# Mutating a minibinder against a transglycosylase SLT domain-containing protein

The target is a transglycosylase SLT domain-containing protein from Paenibacillaceae.

Target sequence: MPEGLVASIIKAESNYNPNAKSGAGAMGMMQLMPGTAAGLGVKNPYDPAQNINGGTKYISQMYQKYGDYQLALAAYNWGPGNVDKAIKKYGKNWAAISAHAPKETQNYVTKVMKNWG

Starting binder: SKMEELIIKSKKLKTYEEKKDFVKELIKFLEKNKSIENLETIIKLFTDALRWANSQGLIEEFEKLIEKLIILIVKKHEELAEQIKANQ

This is the structural model for those sequences.
Amino acid sequence: MPEGLVASIIKAESNYNPNAKSGAGAMGMMQLMPGTAAGLGVKNPYDPAQNINGGTKYISQMYQKYGDYQLALAAYNWGPGNVDKAIKKYGKNWAAISAHAPKETQNYVTKVMKNWG
Amino acid sequence: SKMEELIIKSKKLKTYEEKKDFVKELIKFLEKNKSIENLETIIKLFTDALRWANSQGLIEEFEKLIEKLIILIVKKHEELAEQIKANQ
């Protein structure tokens, strides 16, 4: 995992807050949804060690799937199922699908890439 | 041991500057140590400092230190995962 990417995600997701919980139920520093946390074996998403370890695995899985950090970040925020649908319809690159992603996801990818520098 | 010193010190921190300096000490310790047991303890001490900073609205003042500590934590998790894999 590239140095600083996970820290950039944490800043964008929760501003380093280990107790963060979104209205949709995303939890902890890397904002893991309950189903994602369960699939990663994260028993306590509010434990920073478990949350960071799980979230790091998740972004790594997304990068292995898409081979592109912007697509991986989009999948992290929006869900790989949605990214897969967008890729099938518009092409496998962020430039092709970004305008069709939610504004939140567009802003998220921009924010993380900017934090990462 | 140094870990025992850090645990004792963590219980005596009272001011913003003491807690900020303590996070710097955790960073230095983590840079020098690969122990699995020590890593879990460092993360617990870091978590307590983070929860305190969040409760005081001070996350922004700690941002660079927090960022650096997170980078080290991620690196140590990856090193641990490689060690476990190598021992199989």

All structures and mutational effects here are computed, not measured in an experiment.

## Step 1: I59D+K76Y

The binder's loop residue I59 rests against target Y16, while K76 in helix 4 has no lasting target contact. The pair is computed to be favorable and becomes the current lead. Neither new residue engages the target, but binder L58 takes over at Y16 and binder N54 packs against target N17. Binder E63 loses its salt bridge to target K11, and binder H77 leaves target N53. Loop repacking may explain the gain, though neither mutation can be credited alone.

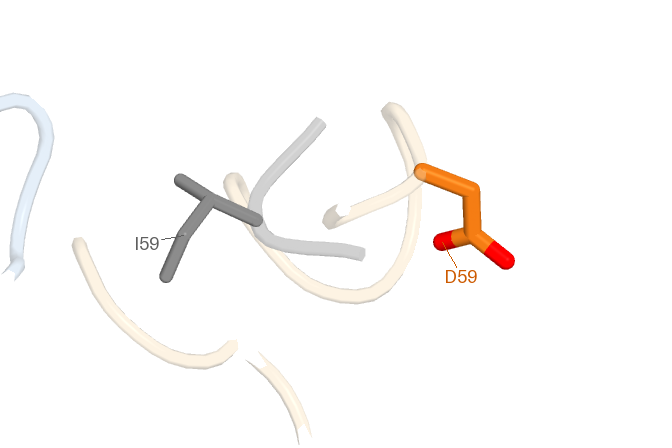
I59D, with the old binder overlaid on the new pose: old side chain gray, new one orange, and no target residue (otherwise blue) near enough to draw. Each close-up shows one of several predicted models, with close polar atoms joined by dashes; the text follows the consensus of the predictions, so the two can differ.

## Step 2: E63D

Binder E63, in helix 4, lies against target Y16. Aspartate ranks lower and is not kept. The binder cannot be placed reliably; perhaps the same charge on a shorter side chain reaches the target less well.

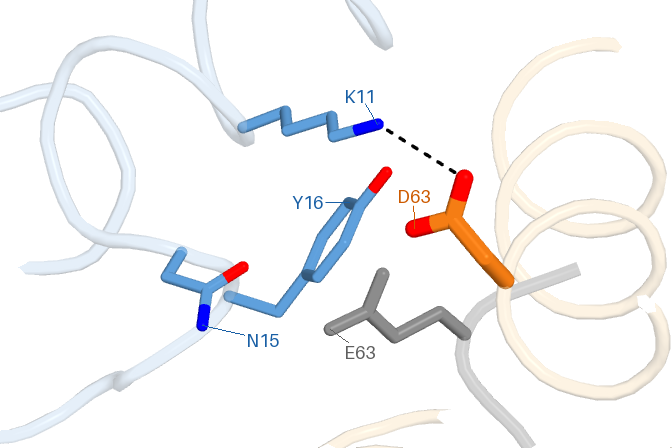
E63D with target K11, N15 and Y16.

## Step 3: V74Y

In helix 4, binder V74 meets target V6. Tyrosine brings a large predicted loss, so valine stays. No dependable binding geometry emerges, plausibly because the ring is too bulky for this small hydrophobic contact.

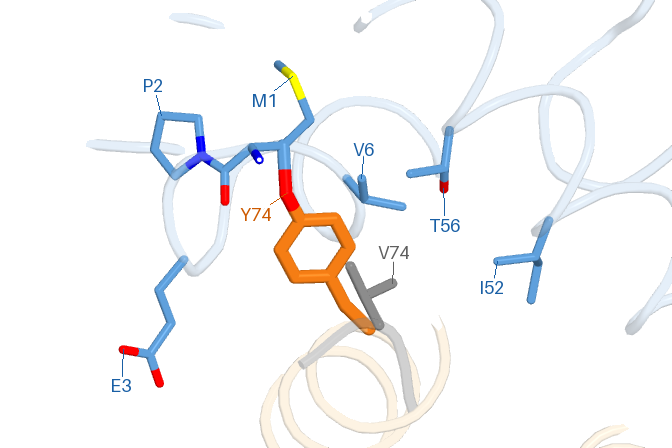
V74Y among target M1, P2, E3, V6, I52 and T56.

## Step 4: L50A+E78R

Binder L50 in helix 3 contacts target Y16 and P18. Binder E78 in helix 4 touches target M1 and hydrogen-bonds to its backbone. The pair is predicted to be highly damaging and is dropped. The pose is uncertain. Losing leucine's nonpolar surface could be responsible, as could reversing the charge at 78.

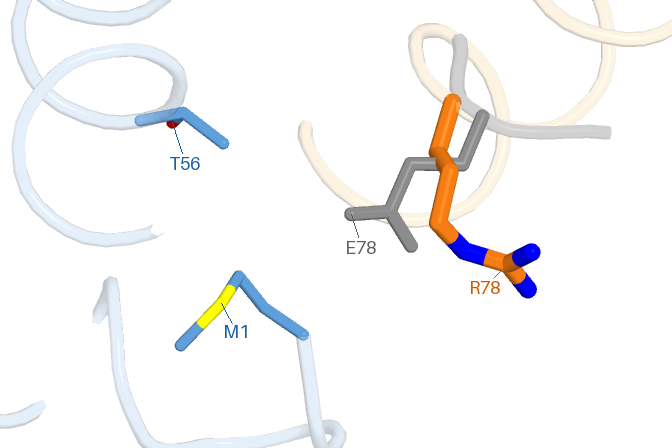
E78R beside target M1 and T56.

## Step 5: R51L+N54T

On binder helix 3, R51 hydrogen-bonds to target N19 and the Y46 backbone, and N54 leans on target N17. The ranking hardly moves, and the current lead stands. L51 packs against target P18, which binder L50 releases, while T54 grazes target N15 and Y16. Binder E63 regains its salt bridge to target K11. These gains may offset the lost hydrogen bonds.

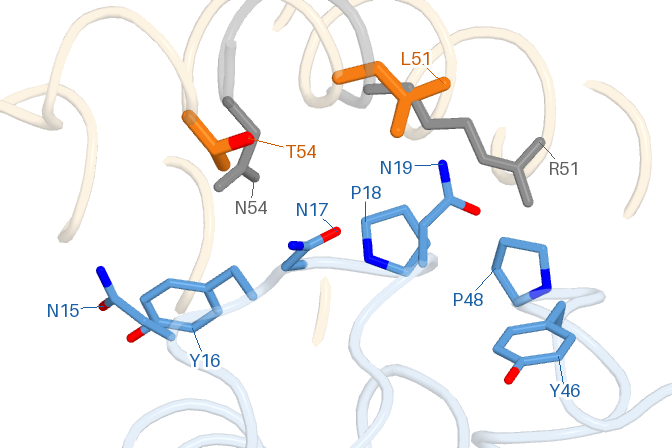
R51L+N54T with target N15 through N19, Y46 and P48.

## Step 6: L50Y

Binder L50, which sits against target Y16 and P18, now changes alone. Tyrosine is predicted to destabilize the complex greatly and is discarded. With no trustworthy pose, crowding by the larger, more rigid side chain is only a possible explanation.

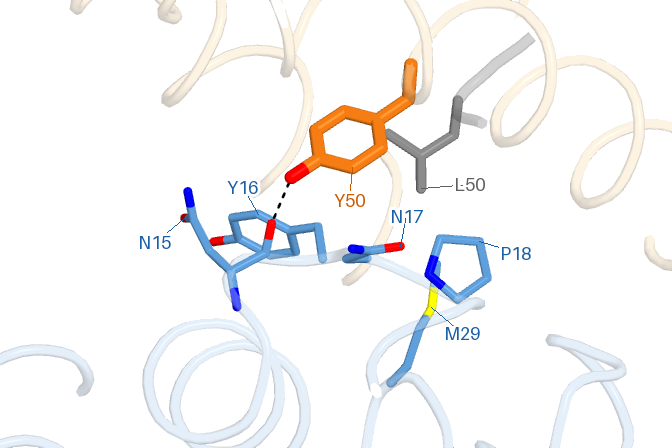
L50Y near target N15 through P18 and M29.

## Step 7: E78L

Binder E78 meets target M1 through packing and a backbone hydrogen bond. Leucine is predicted to be tolerated, without a gain, and is not adopted. It contacts target M1 and T56, so nonpolar packing may replace the hydrogen bond. Elsewhere, binder E63 trades target Y16 for the K11 salt bridge, and binder L50 and N54 lose their packing against target P18 and N17, respectively.

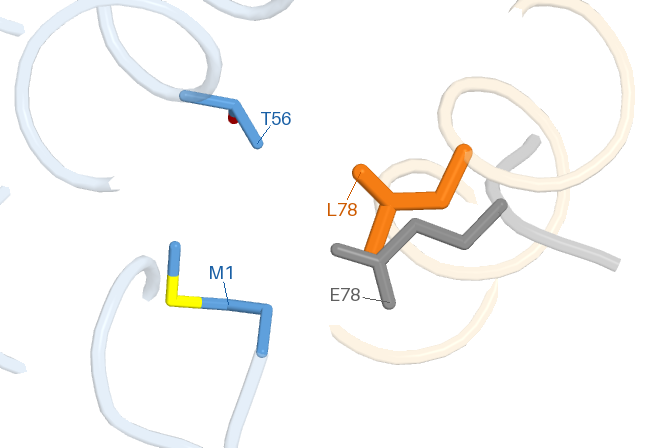
E78L with target M1 and T56.

## Step 8: E63Y+I71R

In binder helix 4, E63 touches target Y16, and I71 covers target E3 and G4. Together the mutations rank far lower and are set aside. The complex cannot be modelled with confidence. Either larger side chain might fit poorly, and their effects cannot be separated.

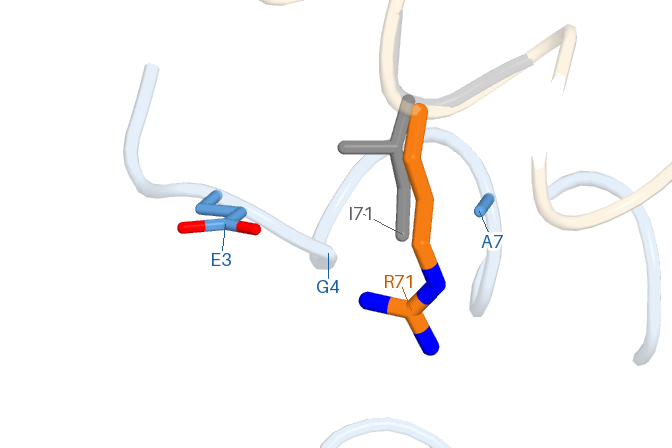
I71R facing target E3, G4 and A7.

## Step 9: E67R

Binder E67, in helix 4, only brushes target A7 and Y16. Arginine gives a predicted gain and joins the current lead. It packs along target A7 and hydrogen-bonds to target S8 and the N115 backbone, while binder E63 again pairs with target K11. Arginine's reach and hydrogen-bond donors probably engage oxygens that glutamate cannot use.

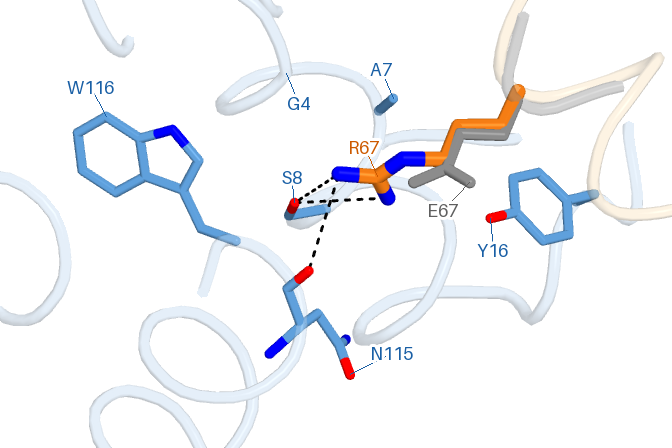
E67R with target G4, A7, S8, Y16, N115 and W116.

## Step 10: R67F

Binder R67 contacts target A7 and hydrogen-bonds to target S8 and N115. Phenylalanine is computed to be strongly unfavorable, so arginine remains. The ring lies over target G4, A7 and S8 but makes neither hydrogen bond, suggesting that packing alone is insufficient here.

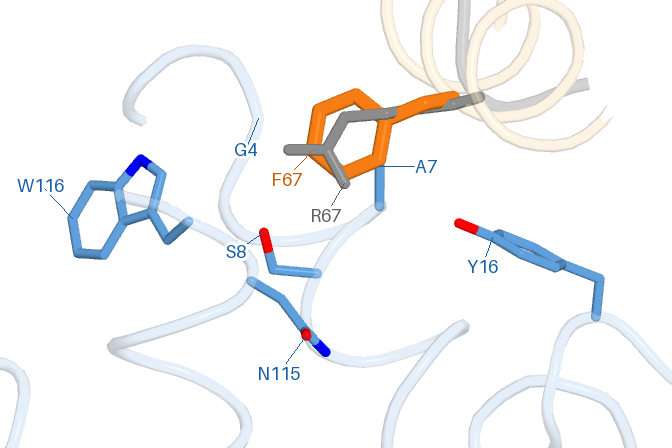
R67F with target G4, A7, S8, Y16, N115 and W116.

## Step 11: L30G

Binder L30 belongs to helix 2 and has no persistent contact with the target. The glycine variant ranks far higher and becomes the current lead. G30 makes no steady contact either, yet the interface shifts: binder R51, I73 and H77 gain packing against target P48, I52 and A49, respectively. Binder I43 leaves target P48 and A49, and binder L50 leaves target P18. Removing leucine may let the helices settle differently, but the contacts do not establish why the gain is so large.

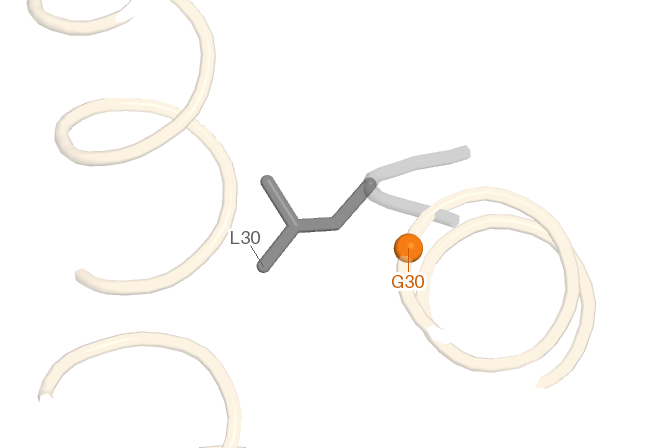
L30G, with no target residue close enough to show.

## Step 12: H77N

Binder H77, in helix 4, spans target A49 and N53. A large predicted loss follows the mutation, and histidine is retained. N77 keeps only the N53 contact, so the broader ring is probably needed to cover both.

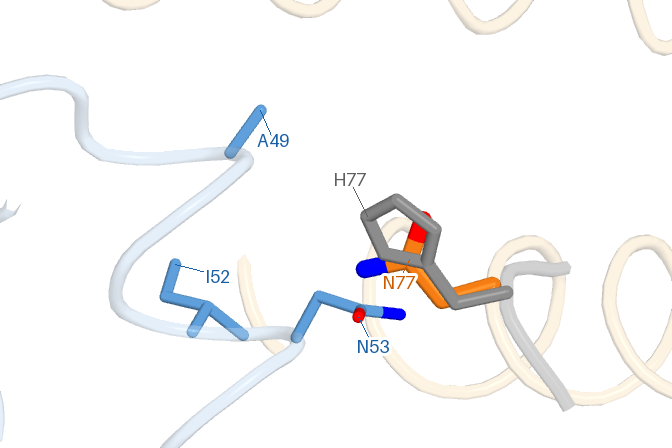
H77N beside target A49, I52 and N53.

## Step 13: N54D

In the current lead, binder N54 hydrogen-bonds to the backbone of target Y16. Aspartate is computed to be unfavorable and is not carried forward. It merely skims target N17. Binder L50 and A53 pick up target P48 and Y16, respectively, while binder I73 loses target I52. Aspartate lacks the amide's hydrogen-bond donor, which may matter here; threonine was tolerated in step 5, but alongside R51L and in a lead without this bond.

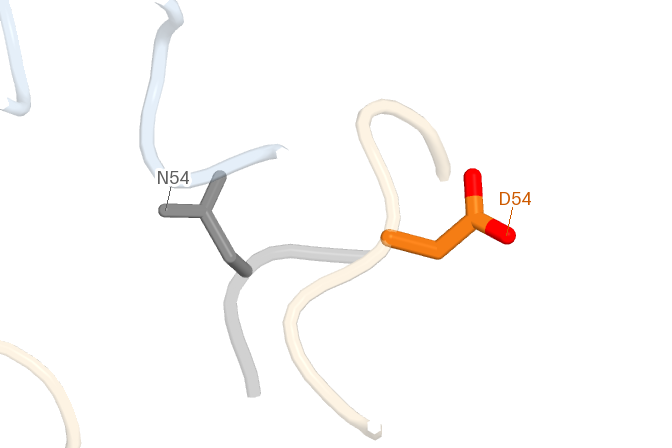
N54D, with the old binder overlaid on the new pose and no target residue within drawing range.

## Step 14: K19Y

Binder K19, in helix 2, makes no stable target contact. Tyrosine is predicted to be very damaging and is rejected. It also finds no steady partner, although binder I43 regains target A49 and binder R51 loses target P48. These small shifts do not explain the size of the loss.

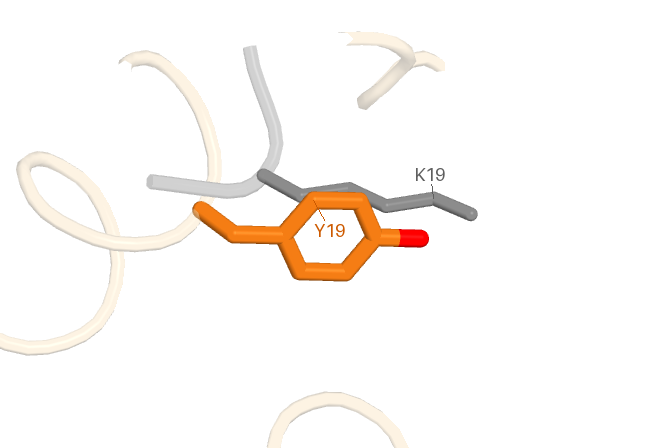
K19Y, with the old binder superimposed on the new pose and no target residue near enough to appear.

## Step 15: T47W+I70W

Binder T47 in helix 3 meets target P48 and A49, while binder I70 in helix 4 nestles among target V6, A7, I10 and Y16. The double mutant ranks far below the current lead, which is kept. No reliable pose results. Tryptophan could overfill either site or both.

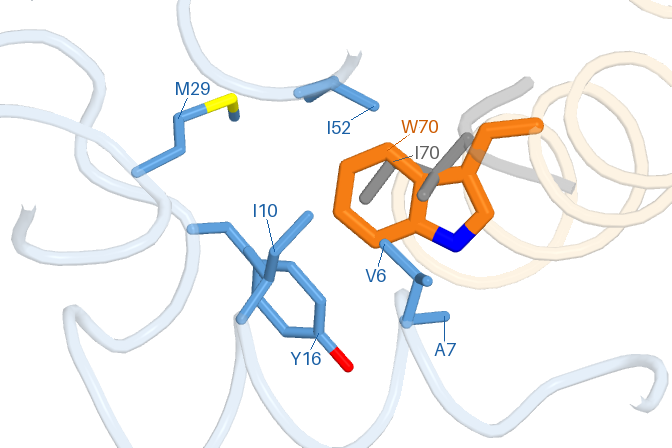
I70W, overlaid on the earlier design's pose, with target V6, A7, I10, Y16, M29 and I52.

## Step 16: E63A

Binder E63 now forms a salt bridge with target K11 and both packs against and hydrogen-bonds to target Y16. Alanine is predicted to destabilize the complex severely, so glutamate stays. A63 scarcely reaches Y16, and binder H77 loses target A49. Together with E63D, this suggests that both the carboxylate and its reach matter.

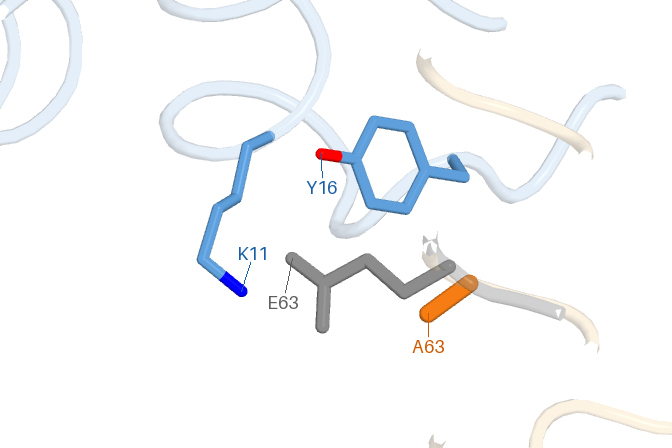
E63A with target K11 and Y16.

## Step 17: T47I+E63I

Binder T47 contacts target P48 and A49, and binder E63 engages target K11 and Y16. Isoleucine at both sites produces a large predicted loss and is not kept. The binder's placement is unresolved. Losing glutamate's polar bonds would fit step 16, but T47I may also contribute.

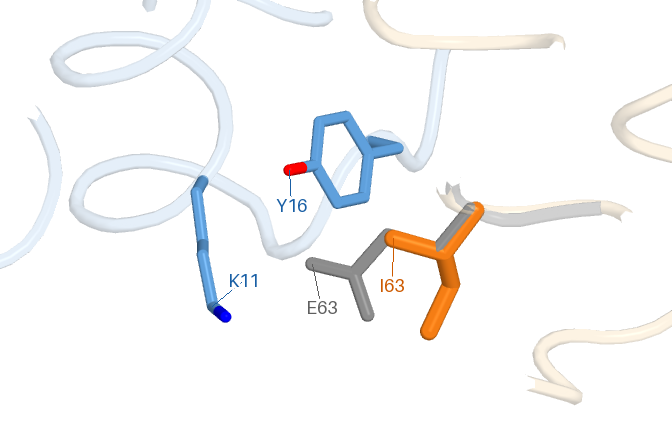
E63I, overlaid on the earlier design's pose, with target K11 and Y16.

## Step 18: R51Y

Binder R51 now makes a salt bridge with target D47 and lies along target P48. Tyrosine is computed to be highly unfavorable, leaving the current lead unchanged. Y51 contacts target P18 and P48 and hydrogen-bonds to the target Y46 backbone, which apparently fails to compensate for the lost charge pair.

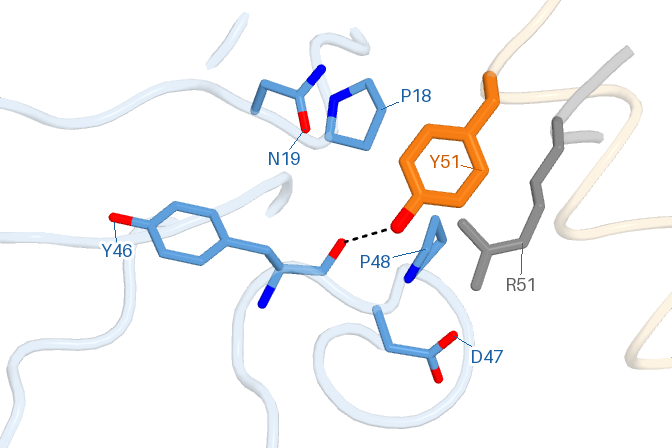
R51Y among target P18, N19, Y46, D47 and P48.

## The resulting design: L30G+I59D+E67R+K76Y

The best design carries the mutations of steps 1, 9 and 11. It ranks far higher than the start, and its interface is predicted with confidence.

Final binder: SKMEELIIKSKKLKTYEEKKDFVKELIKFGEKNKSIENLETIIKLFTDALRWANSQGLDEEFEKLIRKLIILIVKYHEELAEQIKANQ

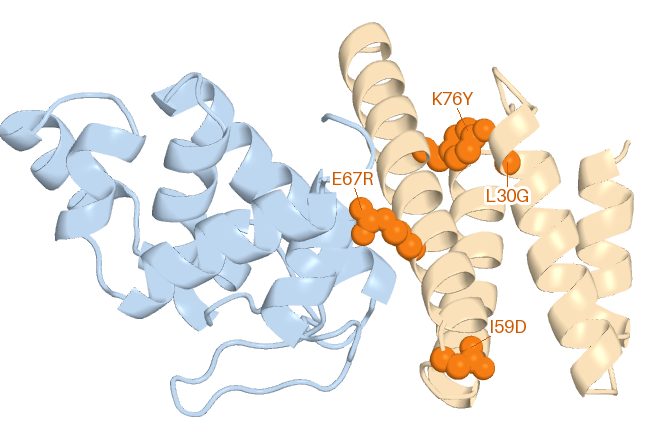
The whole final complex, with the target pale blue, the binder pale orange and the side chains that differ from the start as orange spheres.

## What this target wants from a binder

The predictions favor aliphatic side chains along binder helix 4: I70 against target V6, A7, I10 and Y16, flanked by binder I66, I71, I73 and V74. Binder L58 adds cover for target Y16, while on helix 3, T47 meets target P48 and A49, and L50 meets target M29.

Around this core, they favor specific polar residues on the binder: glutamate at 63 for target K11 and Y16, arginine at 51 for target D47, and arginine at 67 for target S8 and nearby backbone (G4 in the final model). Asparagine at 54 suits the target Y16 backbone, and histidine at 77 spans target A49 and N53. Position 78 accepts glutamate or leucine. Away from the interface, glycine at binder 30 is favored and tyrosine at binder 19 is not.

The predictions argue against tyrosine at binder 50 or 74, shortening E63 or H77, aspartate at 54, and exchanging either interface arginine for an aromatic ring.